The target is a bacterial protein containing a polymerase nucleotidyl transferase domain. The site is centered on one of its helices and takes in nearby loops, strand residues and a second helical segment. The binder is a helical minibinder of 82 residues. Every structure and binding effect described here is computed, not measured.

Target sequence: MKPSEALRAHRAEIREIVASHHATNVRVFGSSARDEDDEDSDLDLLVDPTPETTFIDLAQIQLQLEALLGVPVDVLTPKALPEKFRARVVADSVPV

Starting design: SLRERHADVVDRQEVRVEQGPAASDADVRAVTSEAIDVTAEKSGDPARAAEIRREGQEYLADRELARRLLEIAYGYMKEELD

Structure prediction before any mutation:
């Protein structure tokens, strides 16, 4: 199953998992945002942390989403993006 | 200090990875436990800290889960040092 297909099948569950770990505004970027992914692609997600969000929270989001979706998931915050590309990646991202 | 402990987790993970799989397996649980403890202490609230430690304990029981948790947390912890 492609990551984009898994995402579309589980949007509400993805939002719930992100919120349960104190993060917000989950959106997809990369090939899955453009519907150009294949079965070997990772699902690339951005989340906005809150003051309560910990590094353990972010890791738990990634691990729980991988278990839910059955595809590799990479969860980032905007600060984790290379500064040169940050604005473009964020602008091109698509809400989950 | 908490900053020093944070930086130590990052350093220990880098040393562990450089030593290779056979040499590093004994340390993964210890480094993961310290990453969890540093994160809990940074919360500044005893109830939240206890919750973070409780949640992290699930990952410490299994070496591969601990390795996965540490690898992910390391990426974020390293970015914060910058």
């Amino acid at each position: 199953m492609k990551p984009s297909e898994a995402l579309r099948a589980h949007r509400a569950e993805i939002r719930e998992i992100v919120a349960s770990h104190h993060a917000t505004n989950v959106r997809v970027f990369g090939s899955s945002a453009r519907d150009e992914d294949d079965e070997d692609s990772d699902l690339d997600l951005l989340v906005d942390p809150t003051p309560e969000t910990t590094f353990i929270d972010l890791a738990q989001i990634q691990l729980q989403l991988e278990a839910l979706l059955g595809v590799p998931v990479d969860v980032l915050t905007p600060k984790a993006l290379p500064e040169k590309f940050r604005a473009r990646v964020v602008a091109d991202s698509v809400p989950v | 200090s908490l900053r020093e402990r944070h930086a130590d987790v990052v350093d220990r993970q880098e040393v562990r990875v450089e030593q290779g799989p056979a040499a590093s397996d004994a340390d993964v649980r210890a480094v993961t436990s310290e990453a969890i403890d540093v994160t809990a202490e940074k919360s500044g609230d005893p109830a939240r800290a206890a919750e973070i430690r409780r949640e992290g304990q699930e990952y410490l029981a299994d070496r591969e889960l601990a390795r996965r948790l540490l690898e992910i947390a390391y990426g974020y912890m390293k970015e914060e040092l910058d």

The target's central helix offers nonpolar surface at Phe55, Ile56, Leu58, Ala59 and Leu63, along with the acidic Asp57 and Glu66. In the starting design, binder helix 4 covers much of this surface with Ile72, Tyr76 and Met77. Binder Thr39 in helix 2 meets target Thr54, and binder Tyr59 in helix 3 lies against target Gln60 and Leu63. Salt bridges join binder Arg48 to target Asp57 and binder Arg68 to target Glu66.

Trial 1 makes E55I in binder helix 3, and the result is expected to be a much stronger binder than the starting design. Glu55 holds a negative charge close to target Asp57, whereas Ile55 rests against target Ile56 and Gln60. The mutation probably both relieves repulsion and adds nonpolar contact. Elsewhere, binder Tyr59 gains a hydrogen bond to the backbone of target Ala59 and binder Leu69 reaches target Phe55, while binder Arg68 and Ile72 give up some packing. E55I is carried forward.

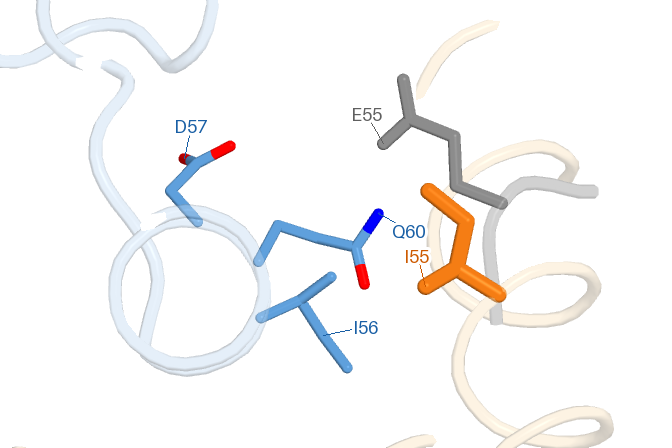
E55I beside target Ile56, Asp57 and Gln60, with the old side chain in gray, the new one in orange and target residues in blue. Throughout, dashed lines are the polar contacts of just the one model drawn; the description keeps to bonds found in a majority of the models.

Trial 2 puts I72P into helix 4. The variant is expected to be a much weaker binder than the best design so far. Ile72 sits against target Ala59, but Pro72 only grazes target Phe55. The pose shifts, and binder Arg48 and Tyr59 lose hydrogen bonds to the target. Proline lacks the backbone NH that a helix relies on, so it may distort helix 4 as well as removing a contact. Ile72 stays.

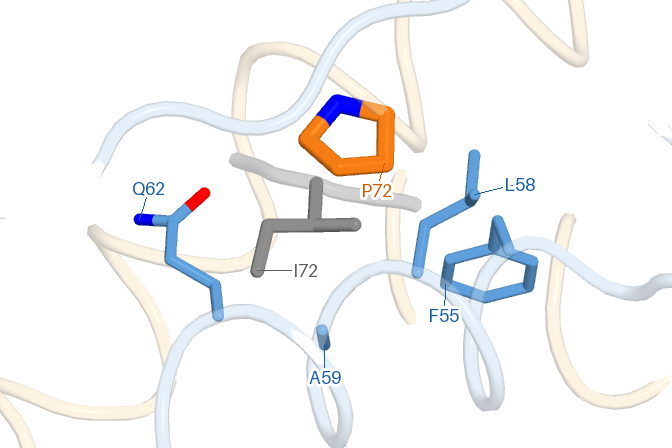
I72P with target Phe55, Leu58, Ala59 and Gln62.

In trial 3, M77I in helix 4 is expected to give a weaker binder. Met77 lies against the ring of target Phe55, while Ile77 makes no lasting contact with the target. Both are hydrophobic, but the shorter, branched isoleucine apparently cannot match the reach of the flexible methionine. The mutation is dropped.

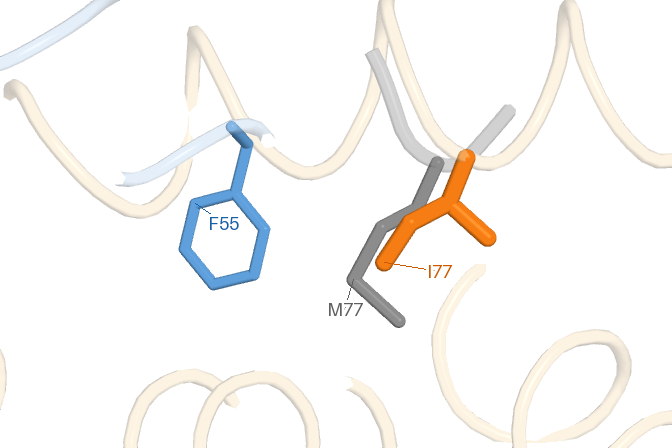
M77I next to target Phe55.

Trial 4 combines S43T/Y76F, in helices 2 and 4, and a much stronger binder is expected. Binder position 43 has no persistent target contact as either serine or threonine. In the best design so far, Tyr76 hydrogen-bonds to the backbone of target Thr53 and nestles among target Thr53, Thr54, Phe55, Leu58 and Thr77. Phe76 gives up that bond, keeps those neighbors and adds target Pro49. Binder Leu65 also meets target Leu63, while binder Tyr59 loses its hydrogen bonds to the target.

The ring may settle better in this pocket without a hydroxyl, which must shed water on burial and find a well-placed partner. Neither mutation is tested alone, however, so the gain belongs to the pair, and both are carried forward.

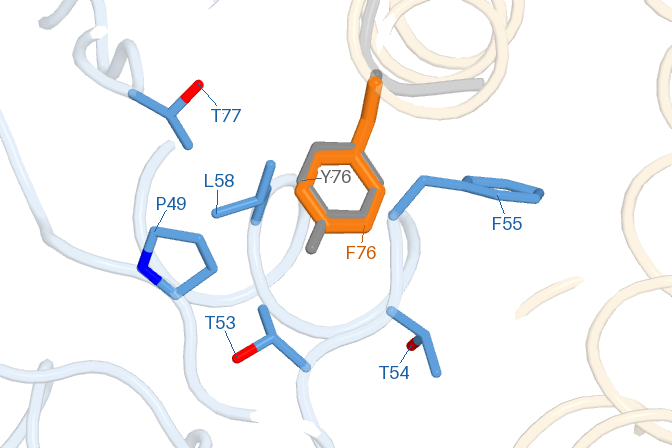
Y76F among target Pro49, Thr53, Thr54, Phe55, Leu58 and Thr77.

Trial 5, D82Q at the binder's C-terminus, leaves predicted binding about the same. Neither Asp82 nor Gln82 holds a contact with the target, so the side-chain charge of this loop residue seems to matter little. Asp82 is retained.

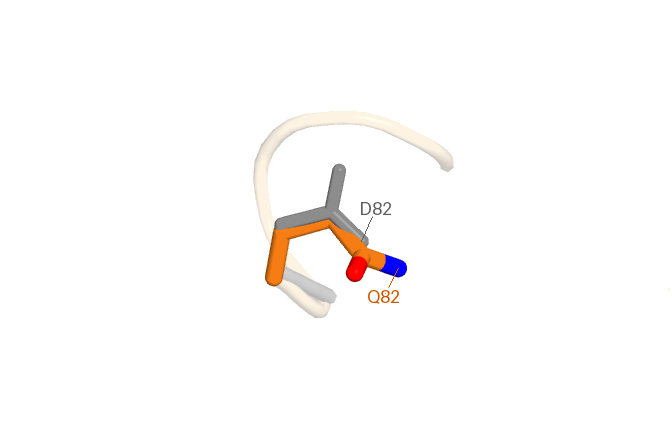
D82Q, with no target residue close enough to be drawn.

Trial 6 makes I72V in helix 4 and is expected to give about as strong a binder as the best design so far. Ile72 contacts target Ala59, and Val72 contacts target Phe55 and Leu58 as well. Valine keeps the branched, nonpolar character of isoleucine, which appears to be enough here. Touching more residues does not in itself improve the prediction, and Ile72 stays.

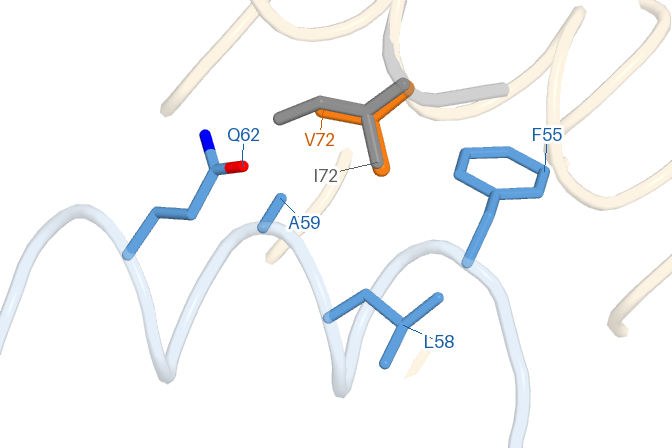
I72V with target Phe55, Leu58, Ala59 and Gln62.

With G75L in helix 4, the design in trial 7 is expected to be a stronger binder. Gly75 has no stable target contact, and Leu75 lightly brushes target Leu76 and Ala80. Binder Glu79 now leans on target Thr77, and binder Tyr59 regains its hydrogen bonds to target Gln60 and the Ala59 backbone, although binder Leu65 eases away from target Leu63. Since the leucine's own contacts are light, some of the benefit may come from replacing a flexible glycine with a residue that favors a helix. G75L is carried forward.

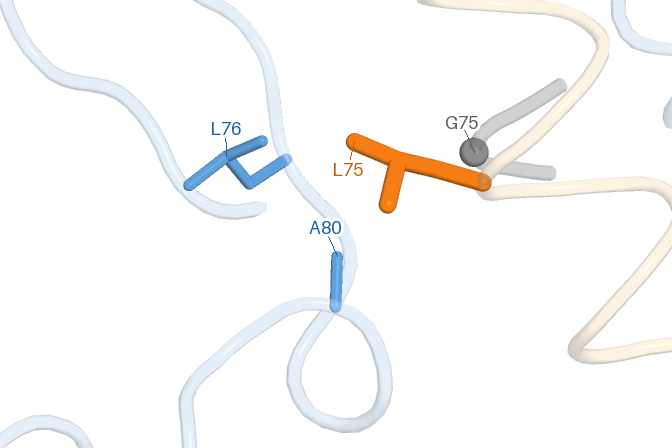
G75L near target Leu76 and Ala80.

Trial 8 introduces A73V in helix 4, for which the expectation is a much weaker binder. Ala73 and Val73 both touch target Phe55, and binder Ile72 even gains contact with target Phe55 and Leu58, so the contacts do not explain the loss. Valine may be too bulky for this spot, or its branch close to the backbone may suit the helix poorly. Ala73 is retained.

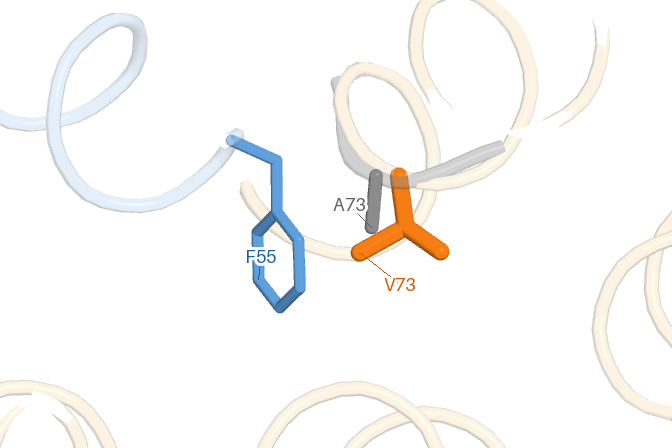
A73V next to target Phe55.

Trial 9 pairs I52K/F76N, in helices 3 and 4. This variant is expected to be a much weaker binder. Beforehand, Ile52 skims target Thr54 and Ile56, and Phe76 fills the pocket that includes target Phe55, Leu58 and Thr77. The variant cannot be placed reliably on the target, so its contacts are unknown. A small polar asparagine could leave the pocket underfilled, and lysine could bring a charge against nonpolar surface, but the effects cannot be separated. Neither mutation is kept.

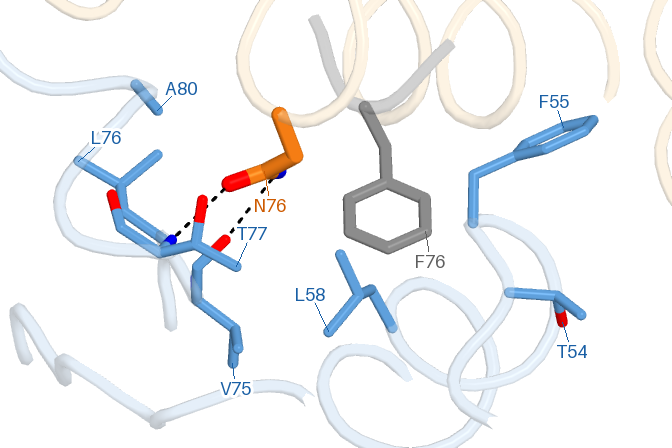
F76N with target Thr54, Phe55, Leu58, Val75, Leu76, Thr77 and Ala80.

In trial 10, T39H in helix 2 is expected to make a much weaker binder. His39 contacts target Thr54 and Phe55, just as Thr39 does. The differences lie nearby: binder Phe76 loses target Pro49 and Thr77, while binder Ile72 gains target Leu58. The histidine ring may disturb how Phe76 sits in its pocket. Thr39 stays.

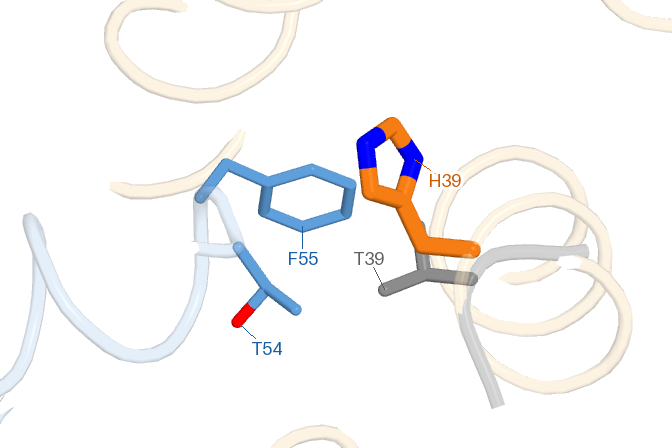
T39H beside target Thr54 and Phe55.

Trial 11 tests E80Q near the end of helix 4, with no real change in expected binding. Glu80 and Gln80 each make only glancing contact with target Thr53. The side chains are similar in size, and the charge seems unimportant at this edge of the interface. The mutation is not kept.

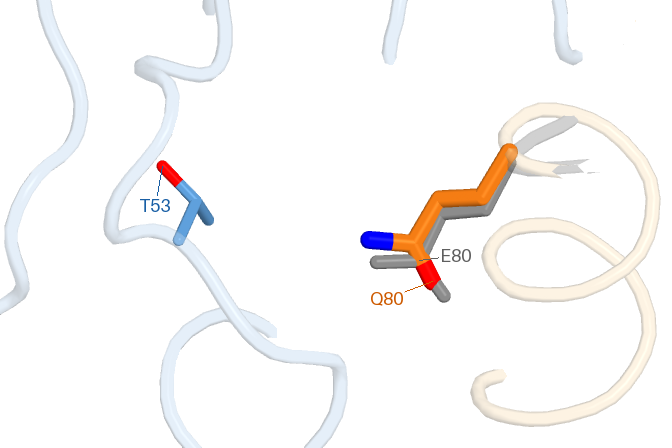
E80Q near target Thr53.

Trial 12 makes I72S in helix 4, and a weaker binder is expected. Ile72 rests on target Ala59, but Ser72 finds no regular partner on the target. Binder Tyr59 loses its hydrogen bonds and binder Thr39 loses target Phe55, although binder Leu65 gains target Leu63. Taken with the valine and proline variants, this suggests that position 72 needs a nonpolar side chain on an intact helical backbone. Ile72 is retained.

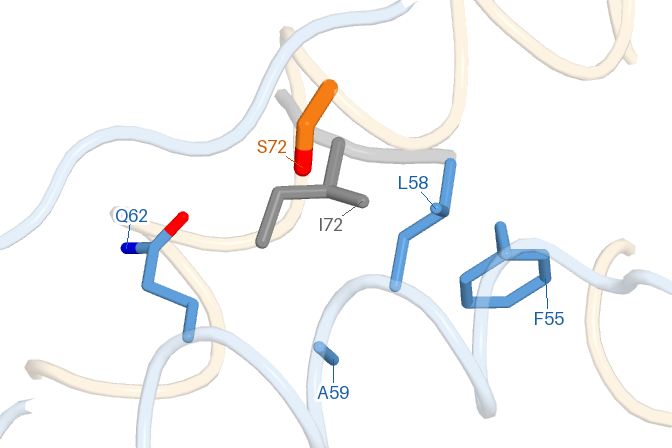
I72S with target Phe55, Leu58, Ala59 and Gln62.

Trial 13 places T39Y in helix 2. The variant is expected to be a weaker binder than the best design so far. Tyr39 keeps the threonine's contacts with target Thr54 and Phe55, but binder Phe76 again loses target Pro49 and Thr77, and binder Glu79 loses its hydrogen bond to target Thr77. Both rings tried at position 39 thus appear to unsettle the neighboring pocket. Size cannot be the whole reason, because the larger tyrosine costs less than histidine. Thr39 stays.

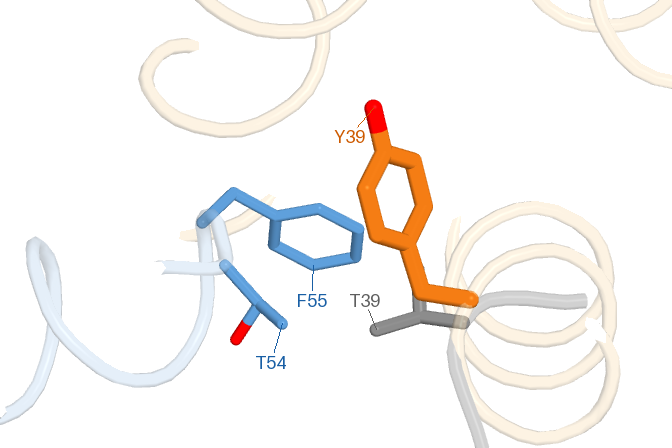
T39Y beside target Thr54 and Phe55.

In trial 14, L65Q in helix 4 is expected to give neither a stronger nor a weaker binder. Leucine and glutamine alike only just reach target Leu63, and binder Tyr59 loses its contact with that residue at no evident cost. Position 65 is probably peripheral enough to accept a polar side chain. Leu65 is retained.

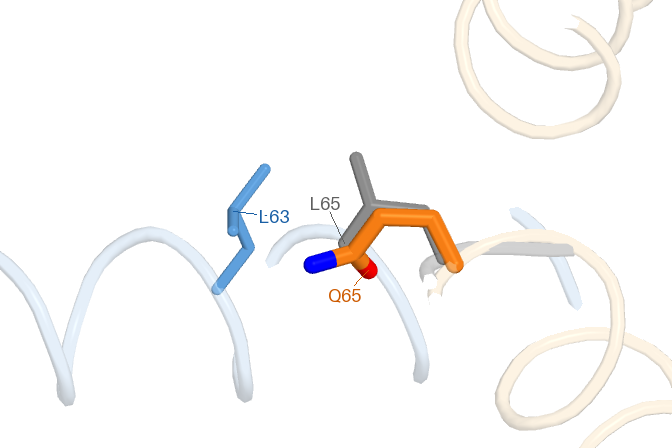
L65Q near target Leu63.

Trial 15 brings R48F into helix 3, and the result is expected to be a much weaker binder. Arg48 forms a salt bridge with target Asp57 and hydrogen bonds to target His22 and the backbone of target Glu52. With Phe48, no dependable bound arrangement emerges. Phenylalanine has neither a positive charge nor side-chain hydrogen-bond donors, so loss of this polar network is the likely cause. The mutation is dropped.

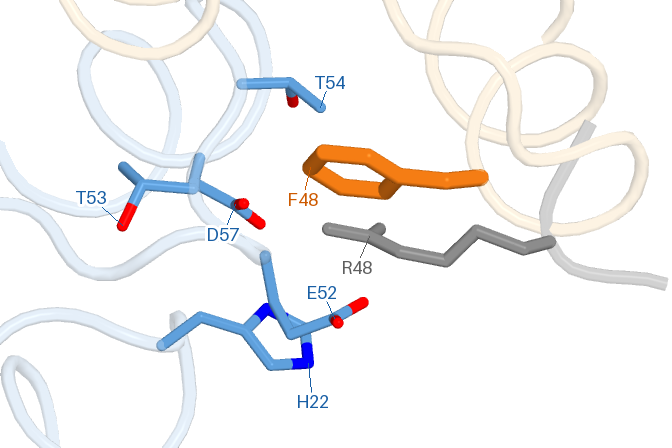
R48F, laid onto the earlier design's pose, with target His22, Glu52, Thr53, Thr54 and Asp57.

Trial 16, V28I in helix 2, is expected to leave binding essentially unchanged. Neither Val28 nor Ile28 engages the target consistently, so the extra carbon presumably has nothing to add to the interface. Val28 stays.

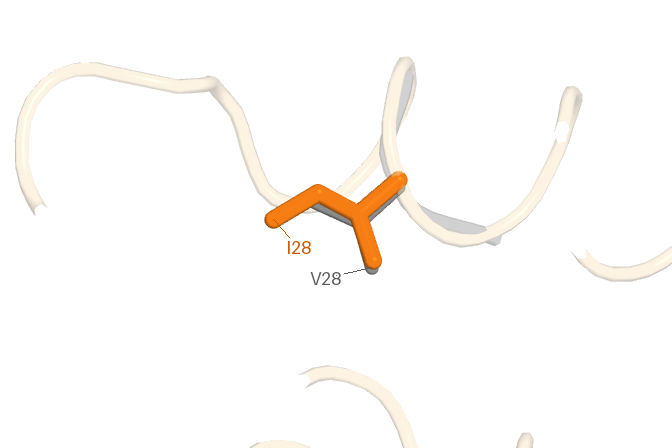
V28I, with no target residue near enough to be shown.

Trial 17 makes Q57R in helix 3, and the variant is expected to be a binder of similar strength. Binder Gln57 has no sustained target contact, and neither does Arg57. Although the site carries acidic residues, an added positive charge seems to bring no benefit without a partner. The mutation is not kept.

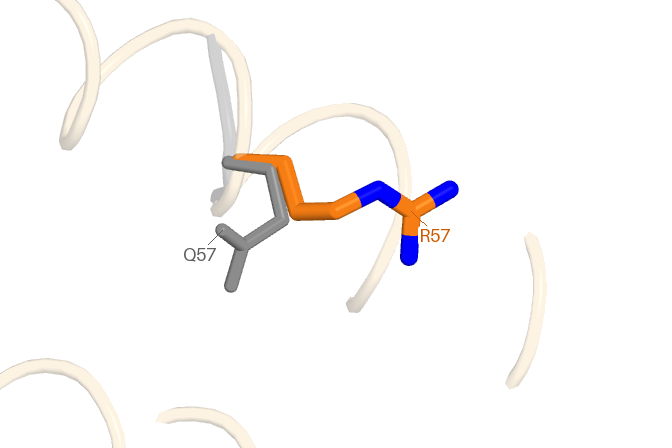
Q57R, with no target residue close enough to be drawn.

The best design overall is the one from trial 7. It carries S43T/E55I/G75L/Y76F, has a confidently predicted interface, and is expected to be a much stronger binder than the starting design.

Final design: SLRERHADVVDRQEVRVEQGPAASDADVRAVTSEAIDVTAEKTGDPARAAEIRRIGQEYLADRELARRLLEIAYLFMKEELD

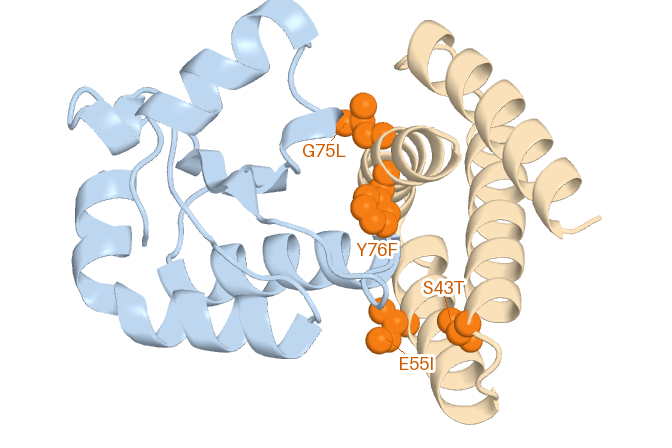
The whole final complex, with the target in pale blue, the binder in pale orange and the side chains that differ from the start as orange spheres.

For this target, the predictions favor a binder that wraps target Phe55 and its neighbors in closely fitting, mostly nonpolar side chains. Binder Ala35, Ile36, Thr39, Leu69, Ala73, Phe76 and Met77 all contact that ring. Position 76 does best with an aromatic ring in the pocket between target Pro49, Leu58 and Thr77, though the advantage of phenylalanine over tyrosine is seen only together with S43T. On the binder, the predictions also prefer a long, flexible methionine at 77, a small alanine at 73, a compact threonine at 39, isoleucine or valine at 72, and leucine over glycine at 75. At binder position 55, they favor a nonpolar isoleucine against target Ile56 and Gln60.

Around this core, the favored design keeps matched polar partners, above all binder Arg48 with target His22, Glu52 and Asp57. Binder Tyr59, Arg68 and Glu79 pair with target Gln60, Glu66 and Thr77 respectively, though no trial mutates them. The substitutions tried at binder positions 28, 57, 65, 80 and 82 make little predicted difference. What the predictions disfavor in the binder is a negative charge beside target Asp57, a nonpolar ring in place of Arg48, proline or serine at 72, histidine or tyrosine at 39, valine at 73, isoleucine at 77, and the polar combination I52K/F76N.